The starting design is a 69-residue helical minibinder set against a DinB family protein from Cytophagales, possibly a single domain of it. All structures and binding effects described here are computational estimates that no experiment has checked.

Target sequence: MKAHFLKLLNYNTWANRRFLSSLQENTVVNNKVFLLLSHLLTAEEVWLCRVKGLAAPVQRLWEIYPNATLPLMLEENSREWIGYLNNCSDSDLEREIVYQNTKGETFSTRLDDIIMHMINHGSHHRGQIASMLQQEKVQVPASDYIVYVRELNPALV

Starting binder: VDPEWRGKPLPARKYLVERELRRRAGAGATPDELRAWLAEANRELGIDDDDDEVNEALERIIAFPEANS

Modelled complex:
């Protein structure tokens, strides 16, 4: 159970790194690409704060970050999420996290559902970024989960 | 602070400081301990003590009630 979610977190990091590298190695002029990458990384931080019971930076959810900051966001999110899950037991994955949205509404959501949401949310926005990169004729990085899995278990021949 | 932070651009240094304040608050640092750490980090990283972004982040972290989490 826990090992599977660790693998999903590592996949998420791998996918984010490929998109970040594409933005650093190419000229991309559409600011919406940087907005969406900034947003998905900030959302990872928001959910990390919520599962830890800390003040989440929801006011920064739509702030655009410069290229110099994006790698730091990615790597800090990855390190802290993996560290958090490594300190969890398998039963902790089923525990309810209580948090509030920006309207002051209270929710109770299982930790495993929060992790799945974060992974899916990242894939959703990477899909939007991929479309925008294609429109700028920038090579879209391969980021399907199965591509990640194949890199872990390369062809036996 | 981590010495590698000193070589980063100012926005990145501010981001790292805010993130460390949250980490320390989660580890049980009191508001006074957070303020003391921030004053030292600002000096080491060349961040103005009256920087709006960093100070607003600190106040949000300090004001966050654990009972409403």
């Amino acid at each position: 159970m826990k090992a599977h979610f660790l693998k999903l977190l590592n996949y998420n990091t791998w996918a984010n790194r490929r998109f970040l590298s594409s933005l650093q190695e190419n000229t991309v002029v559409n600011n919406k690409v940087f907005l969406l990458l900034s947003h998905l990384l900030t959302a990872e931080e928001v959910w990390l704060c919520r599962v830890k019971g800390l003040a989440a930076p929801v006011q920064r959810l739509w702030e655009i970050y410069p290229n110099a900051t994006l790698p730091l966001m990615l790597e800090e999110n990855s390190r802290e999420w993996i560290g958090y899950l490594n300190n969890c037991s398998d039963s902790d994955l089923e525990r309810e996290i209580v948090y509030q949205n920006t309207k002051g509404e209270t929710f109770s959501t299982r930790l495993d559902d929060i992790i799945m949401h974060m992974i899916n949310h990242g894939s959703h926005h990477r899909g939007q970024i991929a479309s925008m990169l294609q429109q700028e004729k920038v090579q879209v990085p391969a980021s399907d989960y199965i591509v990640y899995v194949r890199e872990l278990n390369p062809a036996l021949v | 602070v981590d010495p590698e932070w000193r070589g980063k651009p100012l926005p990145a240094r501010k981001y790292l400081v805010e993130r460390e304040l949250r980490r320390r608050a989660g580890a049980g640092a009191t508001p006074d301990e957070l303020r003391a750490w921030l004053a030292e980090a600002n000096r080491e990283l060349g961040i103005d003590d009256d920087d709006d972004e960093v100070n607003e982040a600190l106040e949000r972290i300090i004001a966050f009630p654990e009972a409403n989490s």

The binder rests mainly on its second helix, where Tyr15, Arg19 and Arg22 gather around the target's Glu45. From its fourth helix, Phe64 lies against the target's Leu54 and Ala55. Each candidate edits the best binder so far, called the template, and is compared with it.

## Candidate 1: the second helix

Problem: What follows from combining Tyr15→Leu, Arg19→Asn and Arg22→Lys?

Solution: Predicted binding is greatly reduced, and the template stays. The tyrosine donates a hydrogen bond to the target's Glu45, both arginines form salt bridges with it, and Arg19 also pairs with the target's Glu80. The candidate cannot be placed reliably. Disrupting this polar network is a plausible cause, though the edits cannot be judged separately.

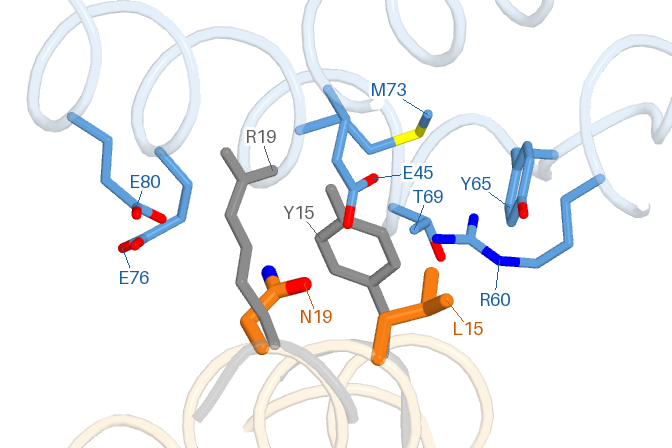
Tyr15→Leu and Arg19→Asn, overlaid on the earlier pose near target Glu45 and Glu80, with old side chains gray, new ones orange and target residues blue. These views use one predicted model apiece and draw its polar contacts as dashes; some don't hold up in repeat predictions, and the text doesn't count them.

## Candidate 2: positions 16 and 68

Problem: How does the binder fare with Leu16→Ile in helix two and Asn68→Arg in helix four?

Solution: It is predicted to bind better and becomes the template. Ile16 only grazes the target's Leu72, which leucine rested against, and neither residue at 68 holds a steady contact. Elsewhere, binder Trp5, Ala12 and Tyr15 gain contacts with target Leu72, Thr69 and Tyr65, respectively, while Arg22 loses a hydrogen bond. A small resettling may explain the gain.

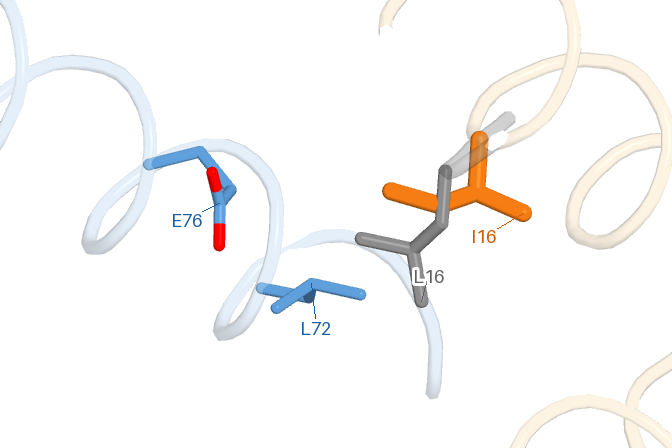
Leu16→Ile beside target Leu72 and Glu76.

## Candidate 3: a loop and the third helix

Problem: What do the loop edits Lys8→Leu and Pro9→Glu do together with Ala39→Arg in helix three?

Solution: They are predicted to strengthen binding, and all are carried forward. The old residues have no steady contacts in the template. Leu8 and Glu9 now brush the target's Leu72 and Ala68, while Arg39 stays out of contact. Binder Ile16 gains the target's Glu76 as a neighbor, but Trp5 leaves Leu72. These modest shifts single out no edit.

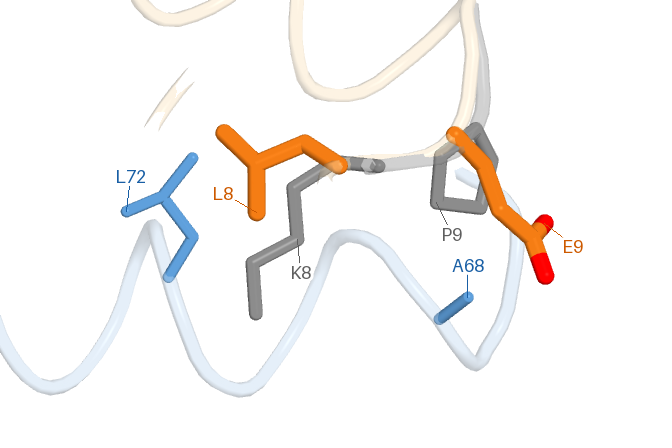
Pro9→Glu and Lys8→Leu near target Ala68 and Leu72, with the old binder overlaid on the new pose.

## Candidate 4: an acid in the fourth helix

Problem: What happens when Glu53→Asp shortens a side chain?

Solution: The candidate is predicted to bind worse and is dropped. Glu53 sits near the target's like-charged Glu63, whereas aspartate makes no steady contact. Withdrawing from a repulsive neighbor is apparently not enough, and aspartate's poorer fit to helices may count against it.

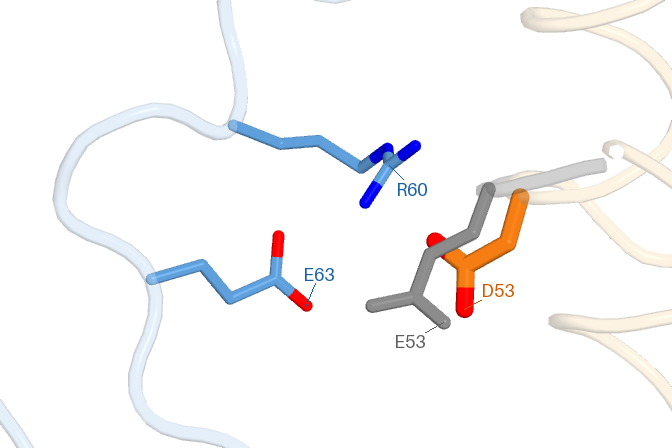
Glu53→Asp near target Arg60 and Glu63.

## Candidate 5: a ring at position 53

Problem: And what about Glu53→Trp?

Solution: Predicted binding is improved, giving a new template. Tryptophan removes the like-charge pairing and lies against the target's Arg60, Glu63 and Tyr65, with a backbone hydrogen bond to that arginine. Binder Glu56 also gains a salt bridge to it. The broad ring probably helps by covering surface that neither acid does.

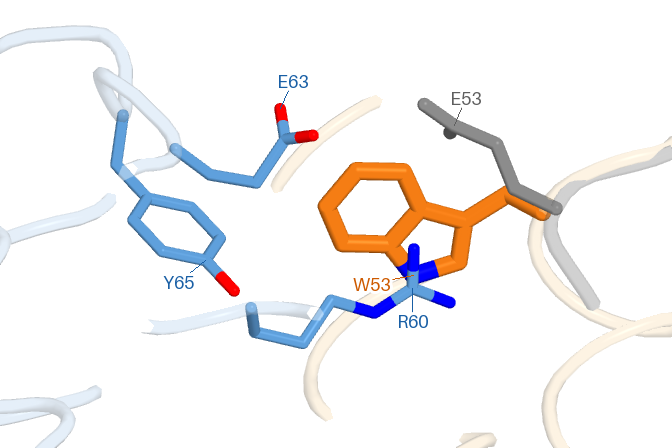
Glu53→Trp among target Arg60, Glu63 and Tyr65.

## Candidate 6: near the binder's end

Problem: Does Pro65→Leu in helix four make a difference?

Solution: The edit is predicted to strengthen binding and is kept. Neither residue touches the target steadily, so contacts do not explain this. Proline lacks the backbone hydrogen that helices use, and leucine may steady the turn beside binder Phe64.

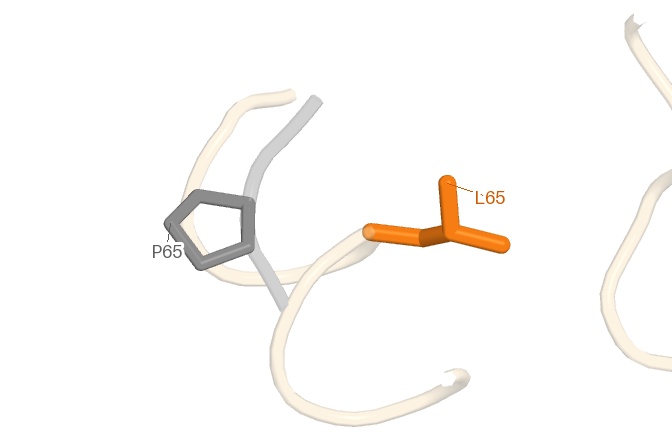
Pro65→Leu, with no target residue near enough to draw.

## Candidate 7: position 12

Problem: What is the effect of Ala12→Phe, early in helix two?

Solution: Predicted binding is sharply reduced, so alanine stays. Alanine sits against the target's Thr69, and phenylalanine reaches Leu72 as well. However, binder Ile16 loses Leu72, and Arg19 no longer nestles against the target's Asn77. The ring seems to crowd a close fit.

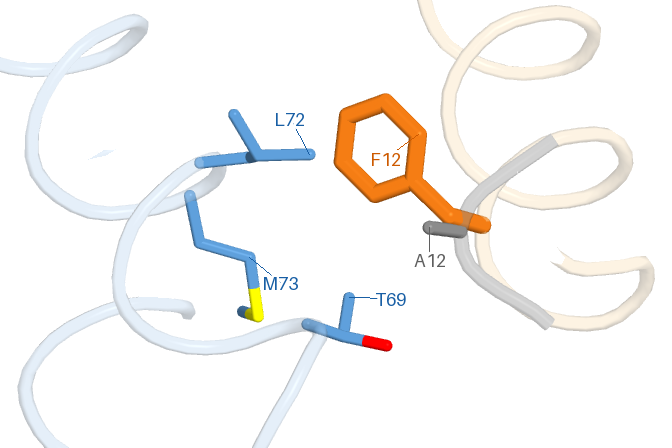
Ala12→Phe beside target Thr69, Leu72 and Met73.

## Candidate 8: positions 64 and 68

Problem: How do Phe64→Asp and Arg68→Ala play out in helix four?

Solution: The pair is predicted to weaken binding and is set aside. Phenylalanine covers the target's Gly53, Leu54 and Ala55, while aspartate meets only Ala55. Alanine gives up the hydrogen bond that Arg68 now makes to the Gly53 backbone, and binder Glu56 loses its salt bridge. A charge probably suits this nonpolar loop poorly, although the edits are not separated.

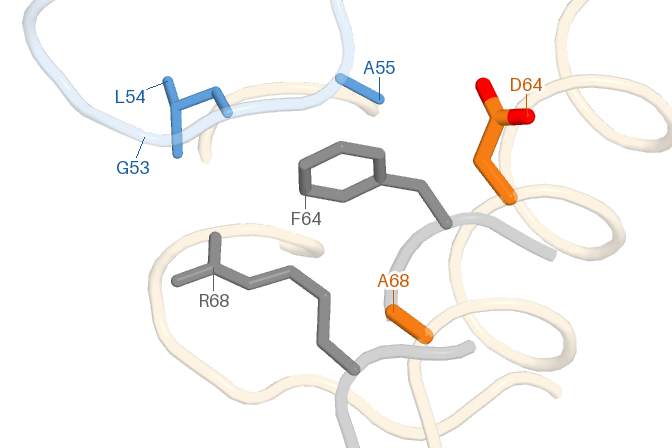
Phe64→Asp and Arg68→Ala beside target Gly53, Leu54 and Ala55.

## Candidate 9: two aliphatic side chains

Problem: What comes of Tyr15→Leu with Phe64→Val?

Solution: This candidate is predicted to bind far worse, leaving the template in place. Leu15 keeps the target's Tyr65 and Met73 but loses Thr69, Leu72 and the hydrogen bond to Glu45. Val64 no longer reaches the target's Gly53, and binder Arg19 trades its salt bridge with Glu80 for one with Glu76. Hydrophobic character alone appears not to replace the rings' size and shape.

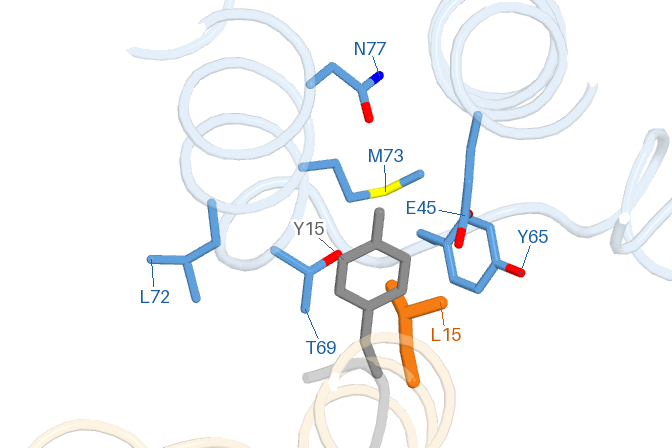
Tyr15→Leu near target Glu45, Tyr65, Thr69 and Met73.

## Candidate 10: another ring at position 12

Problem: How does Ala12→Trp compare with the template?

Solution: It is predicted to weaken binding severely and is discarded. Like phenylalanine, tryptophan adds the target's Leu72 to alanine's contact with Thr69. No lost contact explains the drop, but the two results suggest too little room for a bulky, rigid ring.

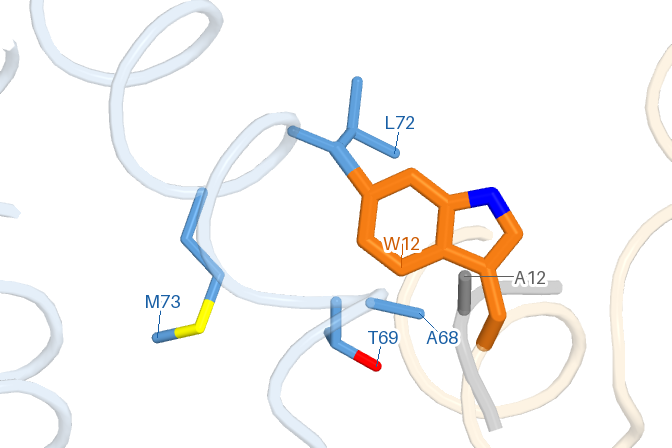
Ala12→Trp beside target Thr69 and Leu72.

## Candidate 11: positions 12, 15 and 60

Problem: What results from Ala12→His and Tyr15→Gln in helix two, plus Arg60→Lys in helix four?

Solution: Predicted binding is much reduced, and none is kept. His12 extends to the target's Leu72, while binder Ile16 loses both Leu72 and Glu76. Gln15 lacks tyrosine's hold on target Glu45, Thr69 and Leu72. Binder Lys60 only skims the target's Gln59, where arginine rested. Crowding at 12 and lost coverage at 15 could both contribute.

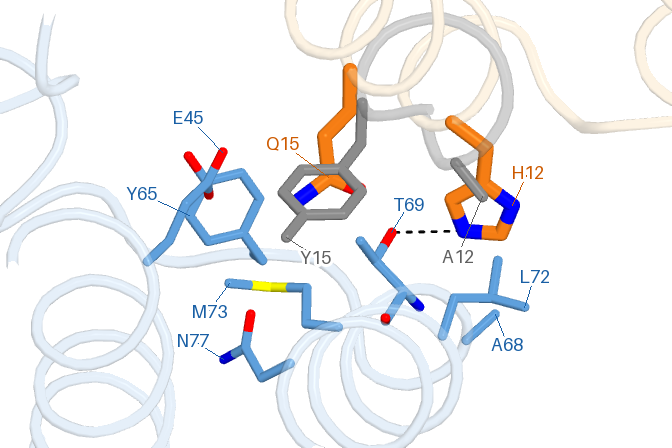
Tyr15→Gln and Ala12→His near target Glu45, Thr69 and Leu72.

## Candidate 12: positions 12 and 18

Problem: Where do Ala12→Gln and Glu18→Val leave the second helix?

Solution: Predicted binding is essentially unchanged, so the template stands. Gln12 touches the target's Ala68, Thr69 and Leu72 and hydrogen-bonds to the Ala68 backbone. Val18 forfeits glutamate's salt bridge with the target's Arg60. A flexible chain seems to fit at 12 where rings struggle, though a gain and a loss may be cancelling.

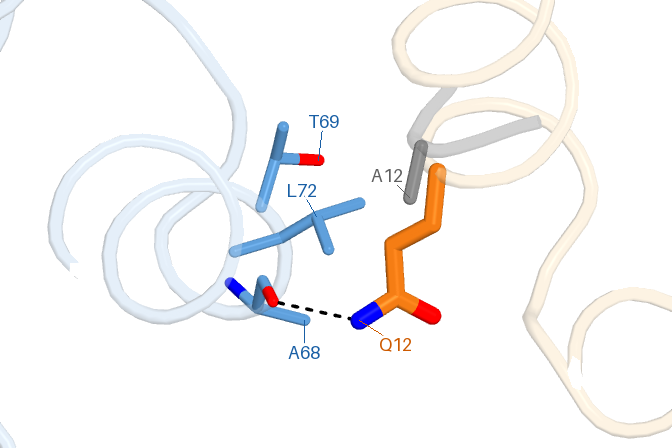
Ala12→Gln beside target Ala68, Thr69 and Leu72.

## Candidate 13: charge at position 18

Problem: What does the charge reversal Glu18→Lys do?

Solution: The binder is predicted to bind much worse, and Glu18 stays. The edit replaces the acidic partner of the target's Arg60 with a positive charge, and no dependable pose emerges. Since valine is tolerated in the previous candidate, repulsion is a likelier cause than the missing salt bridge alone.

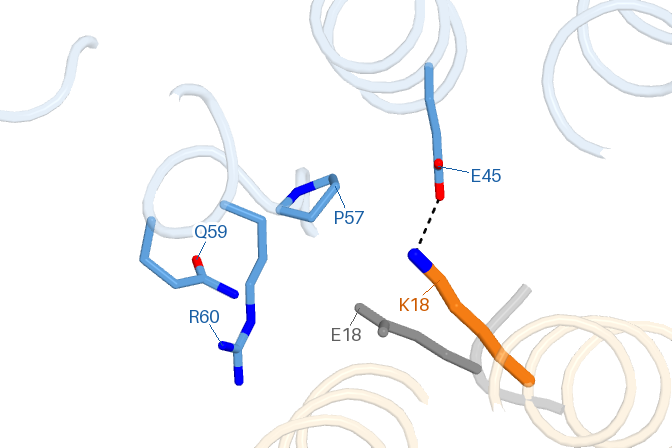
Glu18→Lys near target Gln59 and Arg60.

## Candidate 14: the loop at position 9

Problem: How much does Glu9→Thr matter?

Solution: Predicted binding stays about level, and the edit is not adopted. Glutamate brushes the target's Ala68, and threonine just as lightly meets Ala68 and Thr69. This position seems too peripheral to distinguish them.

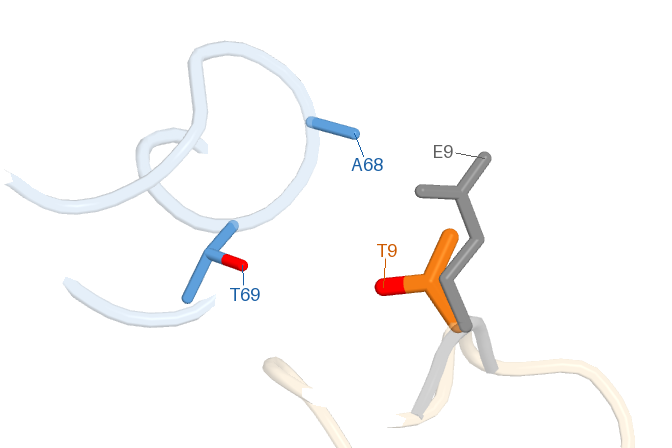
Glu9→Thr near target Ala68 and Thr69.

## Candidate 15: position 23

Problem: What happens with Arg23→Phe, farther along helix two?

Solution: The edit is predicted to weaken binding greatly and is rejected. In the template, Arg23 forms salt bridges with the target's Glu76 and Glu80, despite the nearby positive Arg79. The candidate adopts a different pose, with Phe23 against target Tyr65 and Pro66. The arginine's charge pairing probably helps fix the binder's placement.

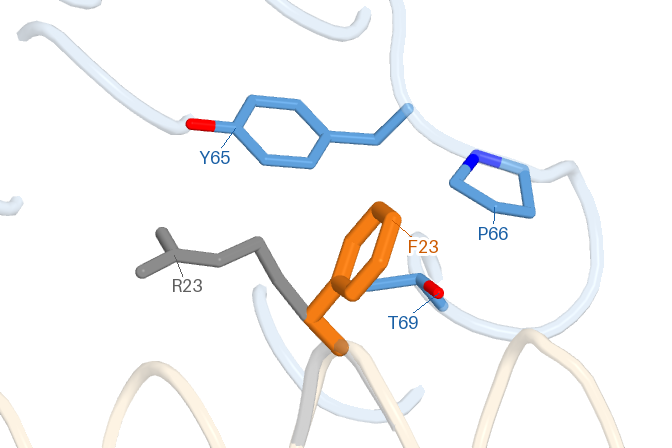
Arg23→Phe near target Tyr65 and Pro66, with the old binder overlaid on the new pose.

## Candidate 16: position 68

Problem: What is the effect of Arg68→Leu by itself?

Solution: Predicted binding is about the same, and the template is retained. The hydrogen bond to the target's Gly53 backbone disappears, and leucine finds no steady partner. That bond appears dispensable, which hints that Phe64→Asp is the costlier edit in candidate 8.

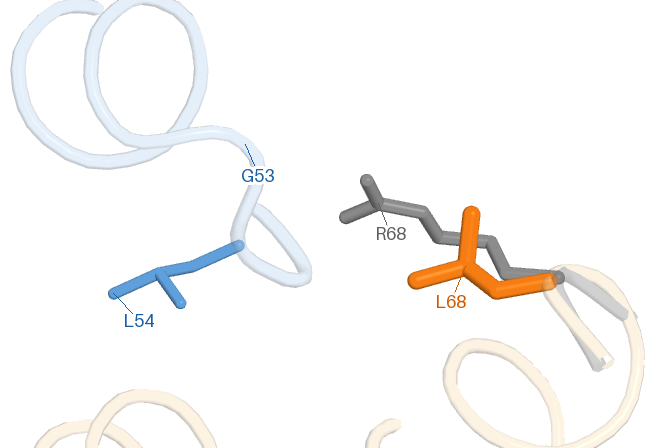
Arg68→Leu near target Gly53 and Leu54.

## Candidate 17: a polar ring at position 15

Problem: How does the design respond to Tyr15→His?

Solution: It is predicted to bind worse, so tyrosine remains. Histidine keeps the hydrogen bond to the target's Glu45 and the contacts with Tyr65, Thr69, Leu72 and Met73, although binder Arg19 sits less snugly against Asn77. The contacts say little here, but a smaller, more polar ring may fill the site less well.

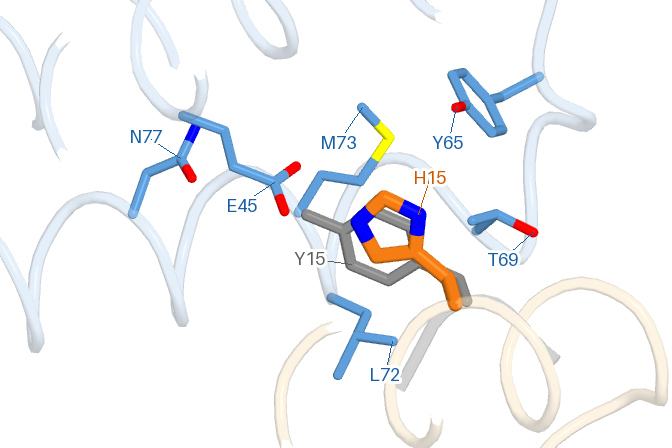
Tyr15→His among target Glu45, Tyr65, Thr69, Leu72 and Met73.

## Candidate 18: along the fourth helix

Problem: What do Glu56→Met, Arg60→Ile and Phe64→Leu do together?

Solution: Predicted binding is greatly reduced, and the edits are dropped. Met56 only grazes the target's Arg60, losing glutamate's salt bridge. Binder Ile60 still meets the target's Gln59, but Leu64 keeps only Ala55 of the loop that phenylalanine covers. Lost charge pairing and lost coverage may both matter.

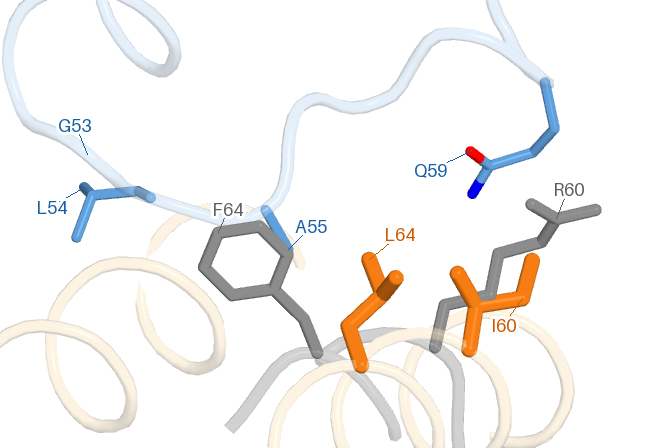
Phe64→Leu and Arg60→Ile near target Gly53, Leu54, Ala55 and Gln59.

## Candidate 19: two aromatic exchanges

Problem: What follows from Tyr15→Phe with Trp53→Tyr?

Solution: The candidate is predicted to bind worse and does not replace the template. Phe15 keeps tyrosine's other contacts but has no hydroxyl to bond with the target's Glu45. Tyr53 holds on to the target's Arg60 and gains a hydrogen bond to Tyr65, yet loses Glu63. Either the missing hydroxyl or the smaller ring could be responsible.

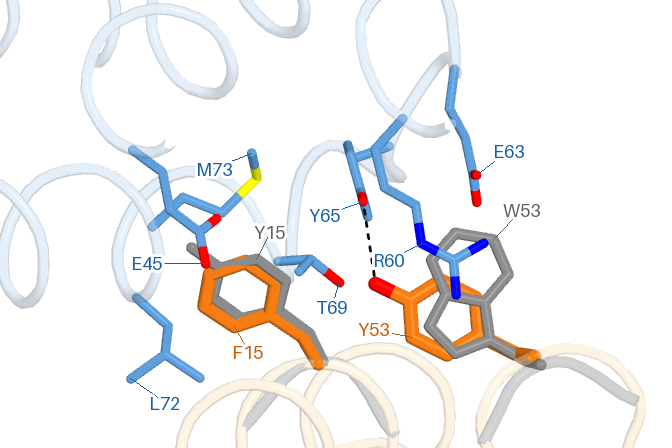
Tyr15→Phe and Trp53→Tyr near target Glu45, Arg60, Glu63 and Tyr65.

## What this target wants

The best design is candidate 6, which carries Lys8→Leu, Pro9→Glu, Leu16→Ile, Ala39→Arg, Glu53→Trp, Pro65→Leu and Asn68→Arg. It is predicted to bind far better than the starting design, with a confidently modelled interface.

Final binder: VDPEWRGLELPARKYIVERELRRRAGAGATPDELRAWLREANRELGIDDDDDWVNEALERIIAFLEARS

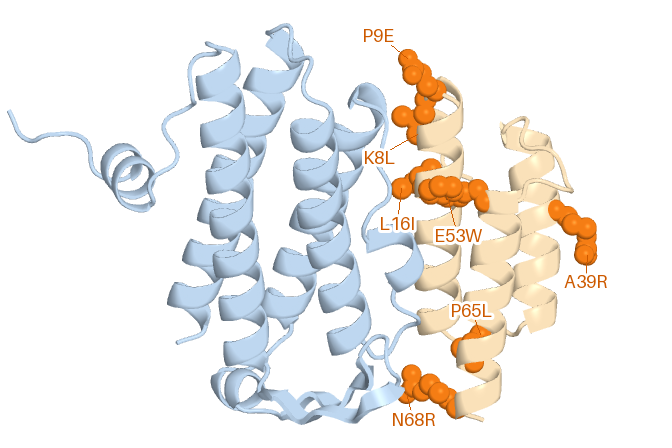
The final complex, with the target pale blue, the binder pale orange and side chains that differ from the start as orange spheres.

On the binder's second helix, the predictions favor tyrosine at 15, whose ring covers the target's surface from Tyr65 to Met73 while its hydroxyl reaches Glu45. They favor arginines at 19, 22 and 23 facing the target's acidic Glu45, Glu76 and Glu80, although only Arg23 is tested alone. Alanine suits position 12, and glutamate at 18 complements the target's Arg60.

On the fourth helix, they favor tryptophan at 53 over the target's Arg60, Glu63 and Tyr65, and leucine over proline at 65. Phe64 against the target's Gly53 to Ala55 loop and Glu56 beside its Arg60 look worth keeping, on the evidence of combined edits. Binder positions 9 and 68 appear more permissive.

The changes to avoid, according to the predictions, are bulky rings at 12, smaller side chains at 15, a positive charge at 18, an aromatic in place of Arg23, and aspartate at 53.